Client: The target is an acyl carrier protein from Actinomycetes: MTIDDLRRILTECAGEDESVDLGGDILDTPFTELGYDSLALMETAARIEQEFGVAIPDDEFAELATPRAVLAAVSTAVSAAA

The starting antibody Fv is: VH: EVKLVESGGGLVQPGGSLRLSCATSGFTFSDYLMAWVRQPPGKALEWLAFISNKKYEYTTDYSASVKGRFTISRDNSQSILYLQMNTLRAEDSATYYCARLNYEGLPLDYWGQGTLVTVSA VL: QVLMTQTPLSLPVSLGDQASISCRSSQSQLYNGGGNLLEWYLQKPGQSPKLLIYKVSNRFSGVPDRFSGSGSGTDFTLKISRVEAEDLGVYYCFQIYLSKLTFGGGTKLEIK

Co-folded model of the target and the binder:
């Protein structure tokens, strides 16, 4: 999973009328500063599982504060499945 | 044993207000998301609101049908969920359920027995 | 706005029959694979709803294996392989998709 994959998923899970611009460098910006609530993040986790076959438990996903942390967790889970 | 018990329903006039309570036990309340769902007599279930857990800082969300009129809240020290209902209308007449959302897949895994709200002149 | 359409509205059966209930999302522009936060609930007469299936196909604790869920994208199905008297009631699907939480209109499973 790349940052561009994650950016797409985050955009779709935010719904409409989002004031946050995800086009810049977002790797270390906390999701709360990007304007993401718990529902959008839980749906993001479900989308990652569906598209990339990687399941991060929702309570563990809640600890991933930034896009960088999510990318790292997915990379770790892919390596463990190999 | 997980238990949820609603109370505070009753008869109220249009334009009135009512506060529902949901007393919970058998789980660490602050760890769970909670929701309100209603069902008008003989009709389908309708989701109303949820409030998130401690990790997500207790954020809230509402259906369009009640946004601006209803307020979901929680008392984590007493393990009680609330629904403040203002500007009540006849179409708000329903049985109101509280339910617990589980982390894995966000199911409403435990429900209360419901409390009846009747709005009539 | 997301609508969840259940069919049929009423499903008369004999005990021991197989039953199949459909749930369809109005979101025609779903990404490939669609949302997987889809659940099924049973409400028996005079009772509150009870969870049967979560994440499309996972049975909740204590749910008999005669219940199975399937589907993807906009189309989901609940099957009951051999209907028993305790299975009678109204079935609801529920989906979380694009930050919307939506119940279906319900399907009543009843004796012929």
């Amino acid at each position: 999973m790349t940052i561009d994959d994650l950016r797409r998923i985050l955009t779709e899970c935010a719904g409409e009328d989002e004031s946050v611009d995800l086009g810049g460098d977002i790797l270390d910006t906390p999701f709360t500063e990007l304007g993401y609530d718990s529902l959008a993040l839980m749906e993001t986790a479900a989308r990652i599982e569906q598209e990339f076959g990687v399941a991060i438990p929702d309570d563990e996903f809640a600890e991933l504060a930034t896009p960088r942390a999510v990318l790292a967790a997915v990379s770790t889970a892919v390596s463990a499945a190999a | 044993e997980v238990k949820l018990v609603e109370s505070g329903g009753g008869l109220v006039q249009p334009g009135g207000s009512l506060r529902l309570s949901c007393a919970t036990s058998g789980f660490t309340f602050s760890d769970y998301l909670m929701a309100w769902v209603r069902q008008p007599p003989g009709k389908a279930l309708e989701w109303l609101a949820f409030i998130s857990n401690k990790k997500y800082e207790y954020t809230t969300d509402y259906s369009a049908s009640v946004k601006g009129r209803f307020t979901i809240s929680r008392d984590n020290s007493q393990s009680i969920l609330y629904l403040q209902m203002n500007t009540l209308r006849a179409e708000d007449s329903a049985t109101y359920y509280c339910a617990r959302l589980n982390y894995e897949g966000l199911p409403l895994d435990y429900w209360g027995q419901g409390t009846l709200v009747t709005v009539s002149a | 706005q997301v609508l969840m359409t259940q069919t049929p509205l009423s499903l008369p059966v004999s005990l021991g029959d197989q039953a199949s209930i459909s749930c369809r999302s109005s979101q025609s522009q779903l990404y490939n694979g669609g949302g997987n936060l889809l659940e099924w609930y049973l409400q028996k007469p005079g009772q509150s709803p009870k969870l049967l299936i979560y994440k499309v196909s996972n049975r909740f604790s204590g749910v008999p294996d005669r219940f199975s869920g399937s589907g993807s994208g906009t189309d989901f199905t609940l099957k009951i392989s051999r209907v028993e008297a305790e299975d009678l009631g109204v079935y609801y699907c529920f989906q979380i998709y694009l930050s919307k939480l939506t119940f279906g209109g319900g399907t009543k499973l009843e004796i012929k």

Where do they meet?

Consultant: Mainly along the target's helix from Ser38 to Gln50, with further contacts around its Cys13 and Asp58 to Glu63. HC and LC mark the antibody's heavy and light chains, each numbered sequentially. All structures and binding changes here are computed predictions, not observations.

Client: The first step is LC I96V. That isoleucine only grazes target Leu39 and Glu43.

Consultant: It is predicted to be harmful. No reliable pose emerges, so the reason is uncertain, though the lost methyl group may help fill the space beside target Leu39.

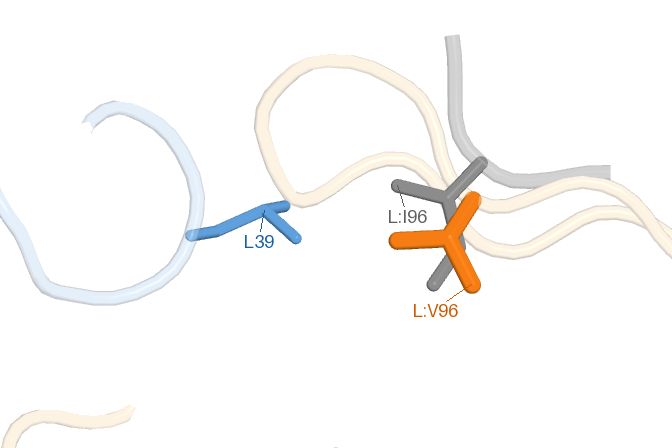
LC I96V overlaid on the parent pose near target Leu39, with the old side chain gray, the new one orange and the target blue. These views use one predicted model apiece and draw its polar contacts as dashes; some don't hold up in repeat predictions, and the text doesn't count them.

Client: What about LC L37V? The leucine rests against target Glu43 and Ala46.

Consultant: A predicted loss, again without a dependable pose. Valine branches close to the backbone, which might suit this loop poorly.

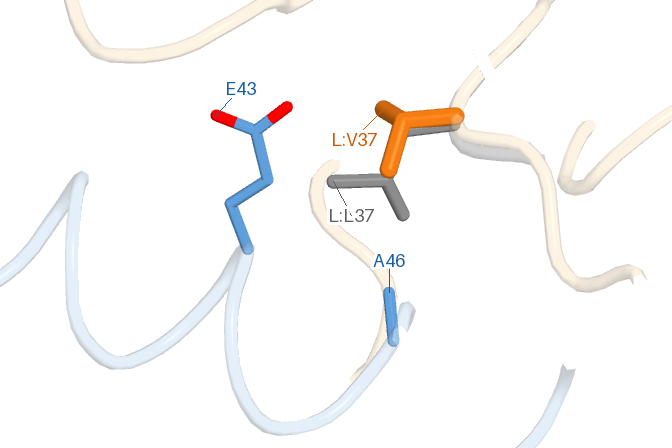
LC L37V overlaid on the parent pose, with target Glu43 and Ala46.

Client: And HC K55R? The lysine touches target Ala62 and forms a salt bridge with Glu63.

Consultant: That is predicted to be harmless, without improving on the parent sequence. Arginine gives up the bridge but lies against target Asp59 and Ala62, probably an even trade.

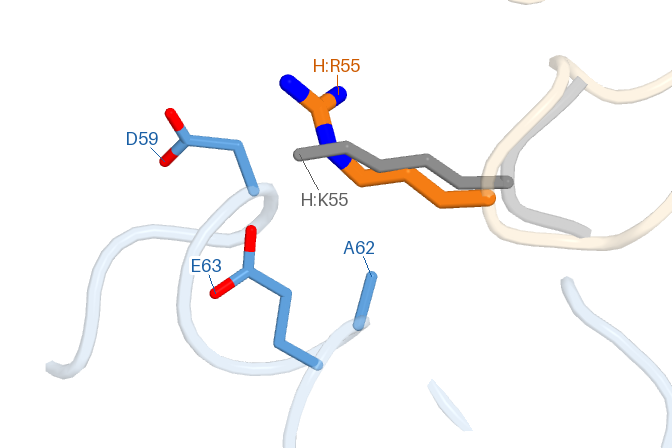
HC K55R with target Asp59, Ala62 and Glu63.

Client: LC Y31E replaces a tyrosine that leans on target Arg47.

Consultant: The prediction is essentially unchanged. Glutamate finds no lasting contact, even with that arginine, so the ring apparently contributes little.

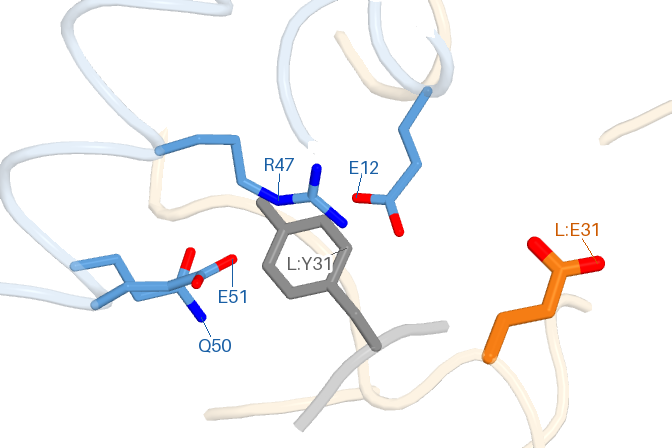
LC Y31E with target Glu12, Arg47, Gln50 and Glu51.

Client: How does HC S52D fare? The serine just brushes target Ser38.

Consultant: It brings a predicted gain and joins the parent sequence. Aspartate hydrogen-bonds to both the side chain and backbone of target Ser38. That residue begins a helix, where exposed backbone NH groups welcome a carboxylate, which likely explains the benefit. HC Lys55 also gains bonds to the backbone of target Ala62 and Glu63, while some packing on target Met42 disappears.

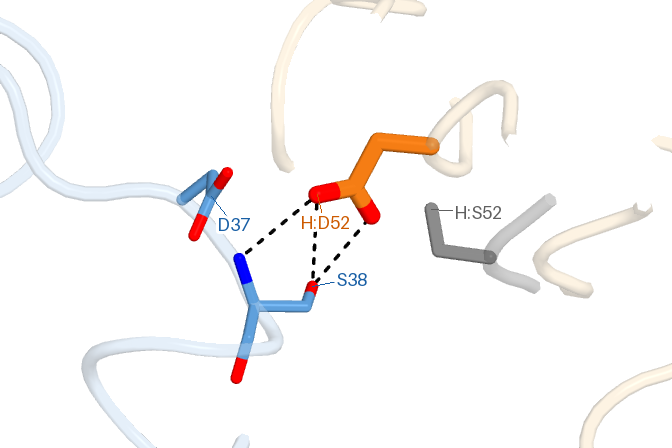
HC S52D with target Asp37 and Ser38.

Client: Next is LC L98D. The leucine contacts target Cys13, and its backbone bonds to Glu43.

Consultant: This replacement is predicted to be harmful. The backbone bond survives, but aspartate sits against target Gly15 instead of Cys13. Losing a hydrophobic contact while bringing negative charge toward an acidic surface is the plausible cost.

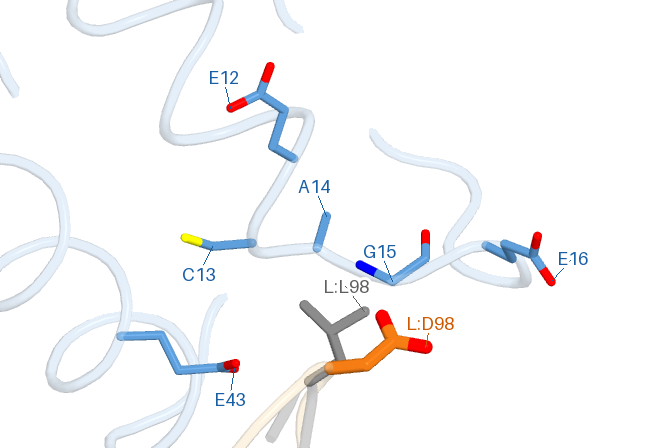
LC L98D with target Glu12 through Glu16 and Glu43.

Client: HC D52G removes the aspartate that bonds to target Ser38. What happens?

Consultant: There is a large predicted loss, and no trustworthy pose. Glycine has no side chain to make those bonds and may also loosen the loop.

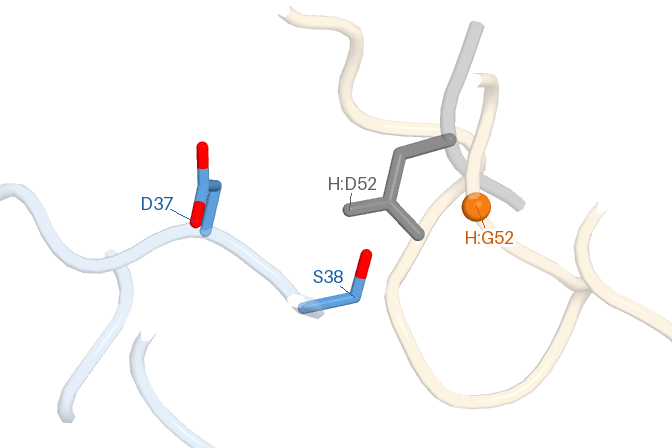
HC D52G with target Asp37 and Ser38.

Client: Then HC F50Y, where phenylalanine sits against target Leu39?

Consultant: It is predicted to be helpful and is carried forward. The ring stays on target Leu39 while the new hydroxyl bonds to Asp37. Adding a polar contact without sacrificing that packing seems to outweigh HC Lys55 letting go of target Glu63.

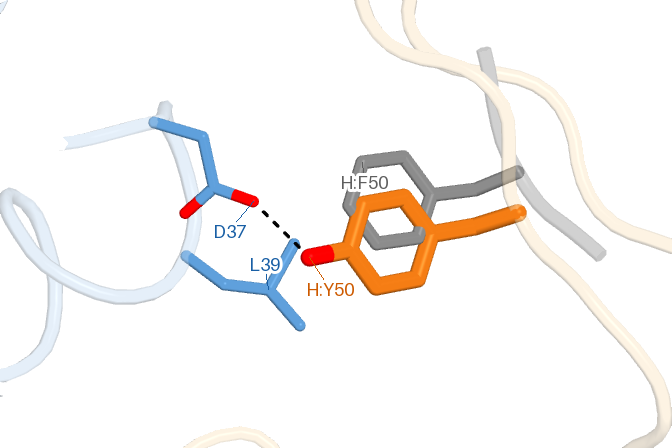
HC F50Y with target Asp37 and Leu39.

Client: What does HC K55R do in this parent sequence? Lysine now bonds to the backbone of target Ala62.

Consultant: Once more, it is predicted to be harmless, and lysine stays. Arginine exchanges that bond for contact with target Glu63. Either long, positive side chain appears acceptable at this acidic edge.

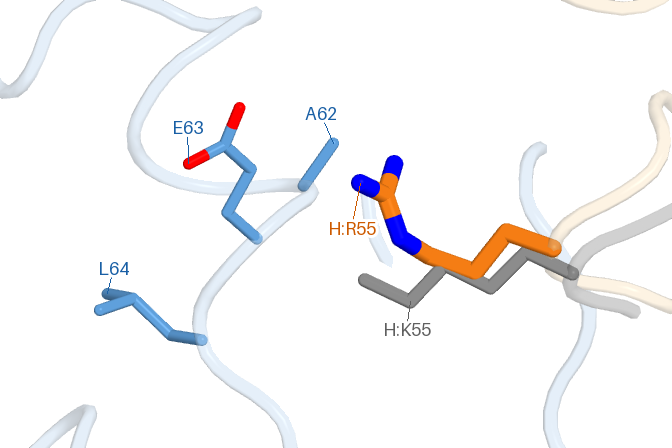
HC K55R with target Ala62, Glu63 and Leu64.

Client: LC L101W changes a leucine that also touches target Leu39.

Consultant: The result is a predicted loss. Tryptophan still reaches target Leu39, but LC Leu98 comes away from target Cys13. The bulky ring may displace its own loop.

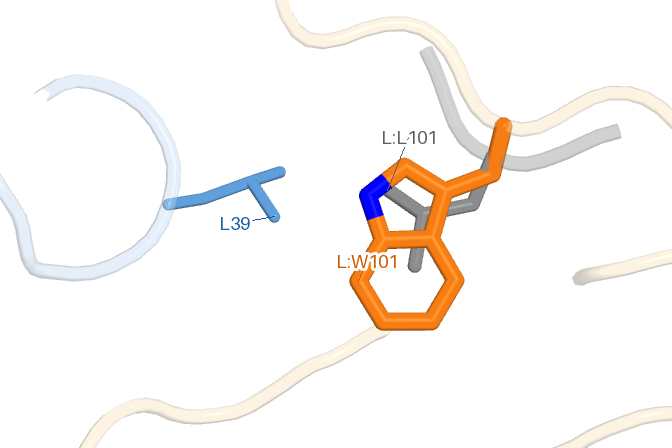
LC L101W with target Leu39.

Client: What of LC L37N, at the leucine against target Glu43 and Ala46?

Consultant: It is predicted to be neutral. Asparagine holds no persistent contact, and LC Ser99 loses its backbone bond to target Glu43. Leucine's packing therefore looks dispensable.

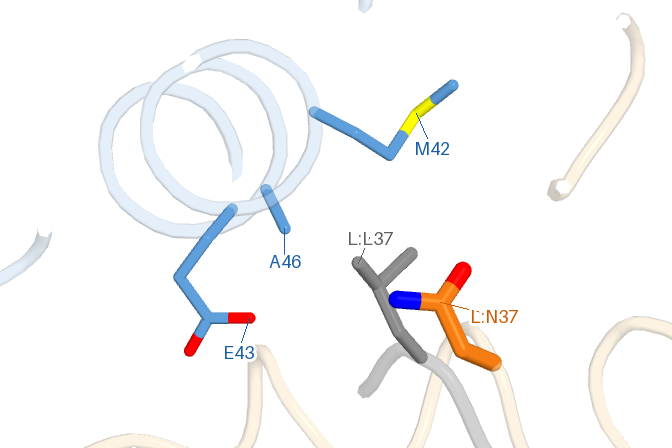
LC L37N with target Met42, Glu43 and Ala46.

Client: And LC L37D, putting a charge in place of that same packing?

Consultant: Predicted to be harmless too, so leucine remains. Aspartate makes no stable contact, while HC Lys67 gains a salt bridge to target Asp17. Leucine, asparagine and aspartate all branch farther out than valine, so shape may matter more here than polarity.

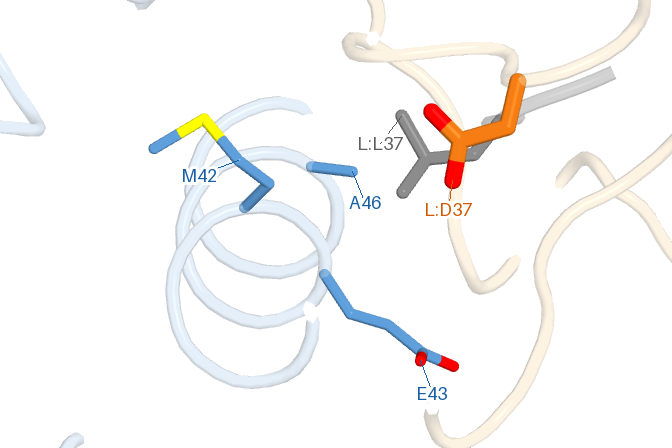
LC L37D with target Met42, Glu43 and Ala46.

Client: HC L33K replaces a leucine now resting on target Ser38.

Consultant: The model predicts a loss. Lysine lies against target Leu39, and HC Leu106 loses its hold on target Leu39 and Met42. A charge probably disrupts this hydrophobic cluster.

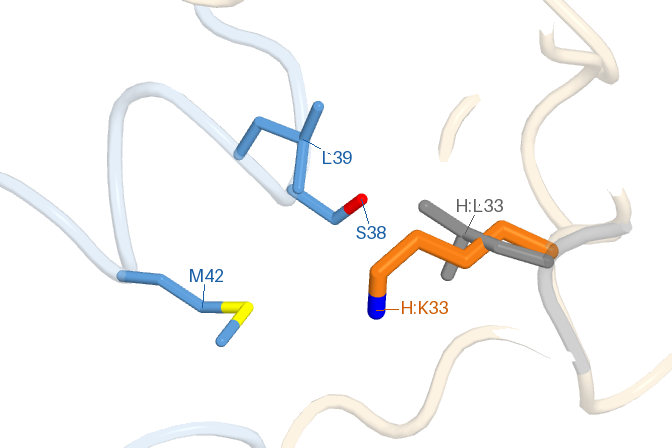
HC L33K with target Ser38, Leu39 and Met42.

Client: How about HC Y103W? The tyrosine only skims target Met42 and Asp58.

Consultant: Neither a gain nor a loss is predicted, and tyrosine stays. Tryptophan settles against target Ser38 and Ala62; the contacts don't explain why that brings no benefit.

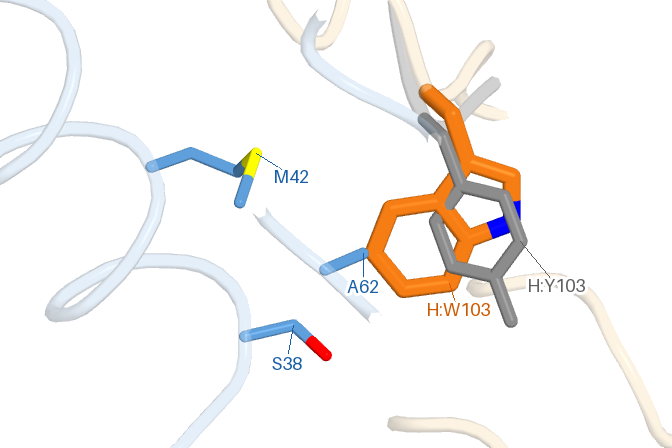
HC Y103W with target Ser38, Met42 and Ala62.

Client: LC Q29P changes a glutamine with no consistent target contact.

Consultant: It is predicted to be helpful and enters the parent sequence. Proline has no steady contact either, but the pose shifts. LC Leu30 now meets target Glu43, HC Tyr103 bonds to target Ser38, and HC Tyr50 presses on target Asp37. Meanwhile HC Gly105 releases target Asp58, and LC Leu37 leaves target Glu43. Proline may act indirectly, by restricting the loop's shape.

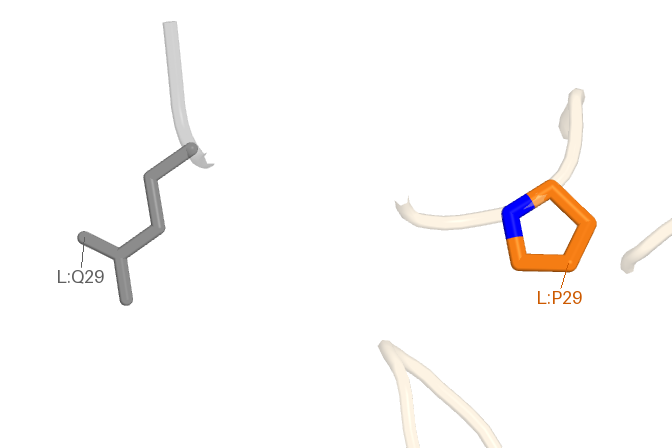
LC Q29P with the old binder overlaid on the new pose and no target residue near enough to draw.

Client: And LC L30V, shortening the leucine that now touches target Glu43?

Consultant: That gives a predicted loss. Valine has no lasting contact, and the interface partly reverts: HC Tyr103 loses its bond to target Ser38, and HC Gly105 regains target Asp58. Leucine's reach likely supports the shifted pose.

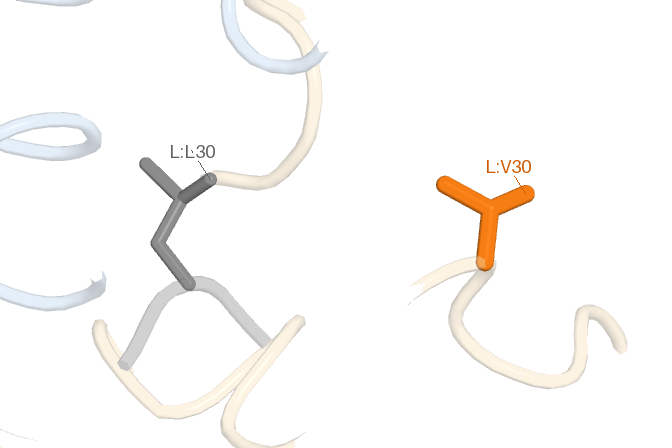
LC L30V with the old binder overlaid on the new pose and no target residue near enough to draw.

Client: Which design comes out best overall?

Consultant: The one with HC F50Y+S52D and LC Q29P, a large predicted gain over the start, though its modelled interface is only moderately certain. Its sequence is: VH: EVKLVESGGGLVQPGGSLRLSCATSGFTFSDYLMAWVRQPPGKALEWLAYIDNKKYEYTTDYSASVKGRFTISRDNSQSILYLQMNTLRAEDSATYYCARLNYEGLPLDYWGQGTLVTVSA VL: QVLMTQTPLSLPVSLGDQASISCRSSQSPLYNGGGNLLEWYLQKPGQSPKLLIYKVSNRFSGVPDRFSGSGSGTDFTLKISRVEAEDLGVYYCFQIYLSKLTFGGGTKLEIK

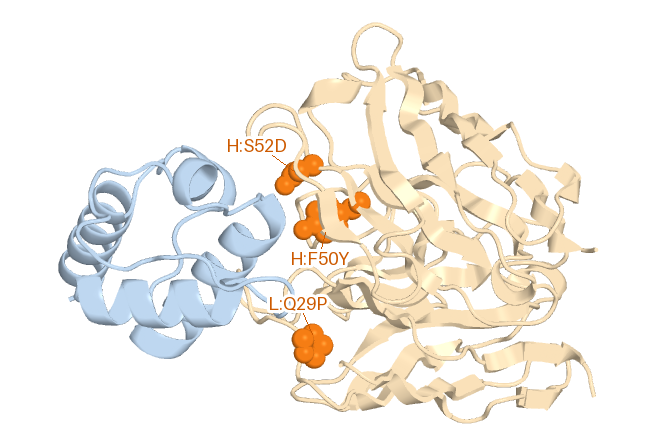
The final complex, with the target pale blue, the binder pale orange and the changed side chains as orange spheres.

Client: So what does this target want from a binder?

Consultant: The predictions favor polar partners at the start of its helix: HC Asp52 bonding to target Ser38, and HC Tyr50 bonding to target Asp37 while covering Leu39. Around target Leu39 and Met42, they favor aliphatic side chains of the existing size: HC Leu33 and Leu106, and LC Ile96 and Leu101. LC Leu98 suits target Cys13, and LC Pro29 with Leu30 appears to position that loop against target Glu43. Farther along, LC Asn32, Gly33 and Gly34 bond to target Glu49, though no step tests them.

HC position 55 takes lysine or arginine, HC 103 tyrosine or tryptophan, and LC 31 and 37 tolerate some polar replacements. The predictions argue against glycine at HC 52, lysine at HC 33, aspartate at LC 98, tryptophan at LC 101, and valine at LC 30, 37 or 96.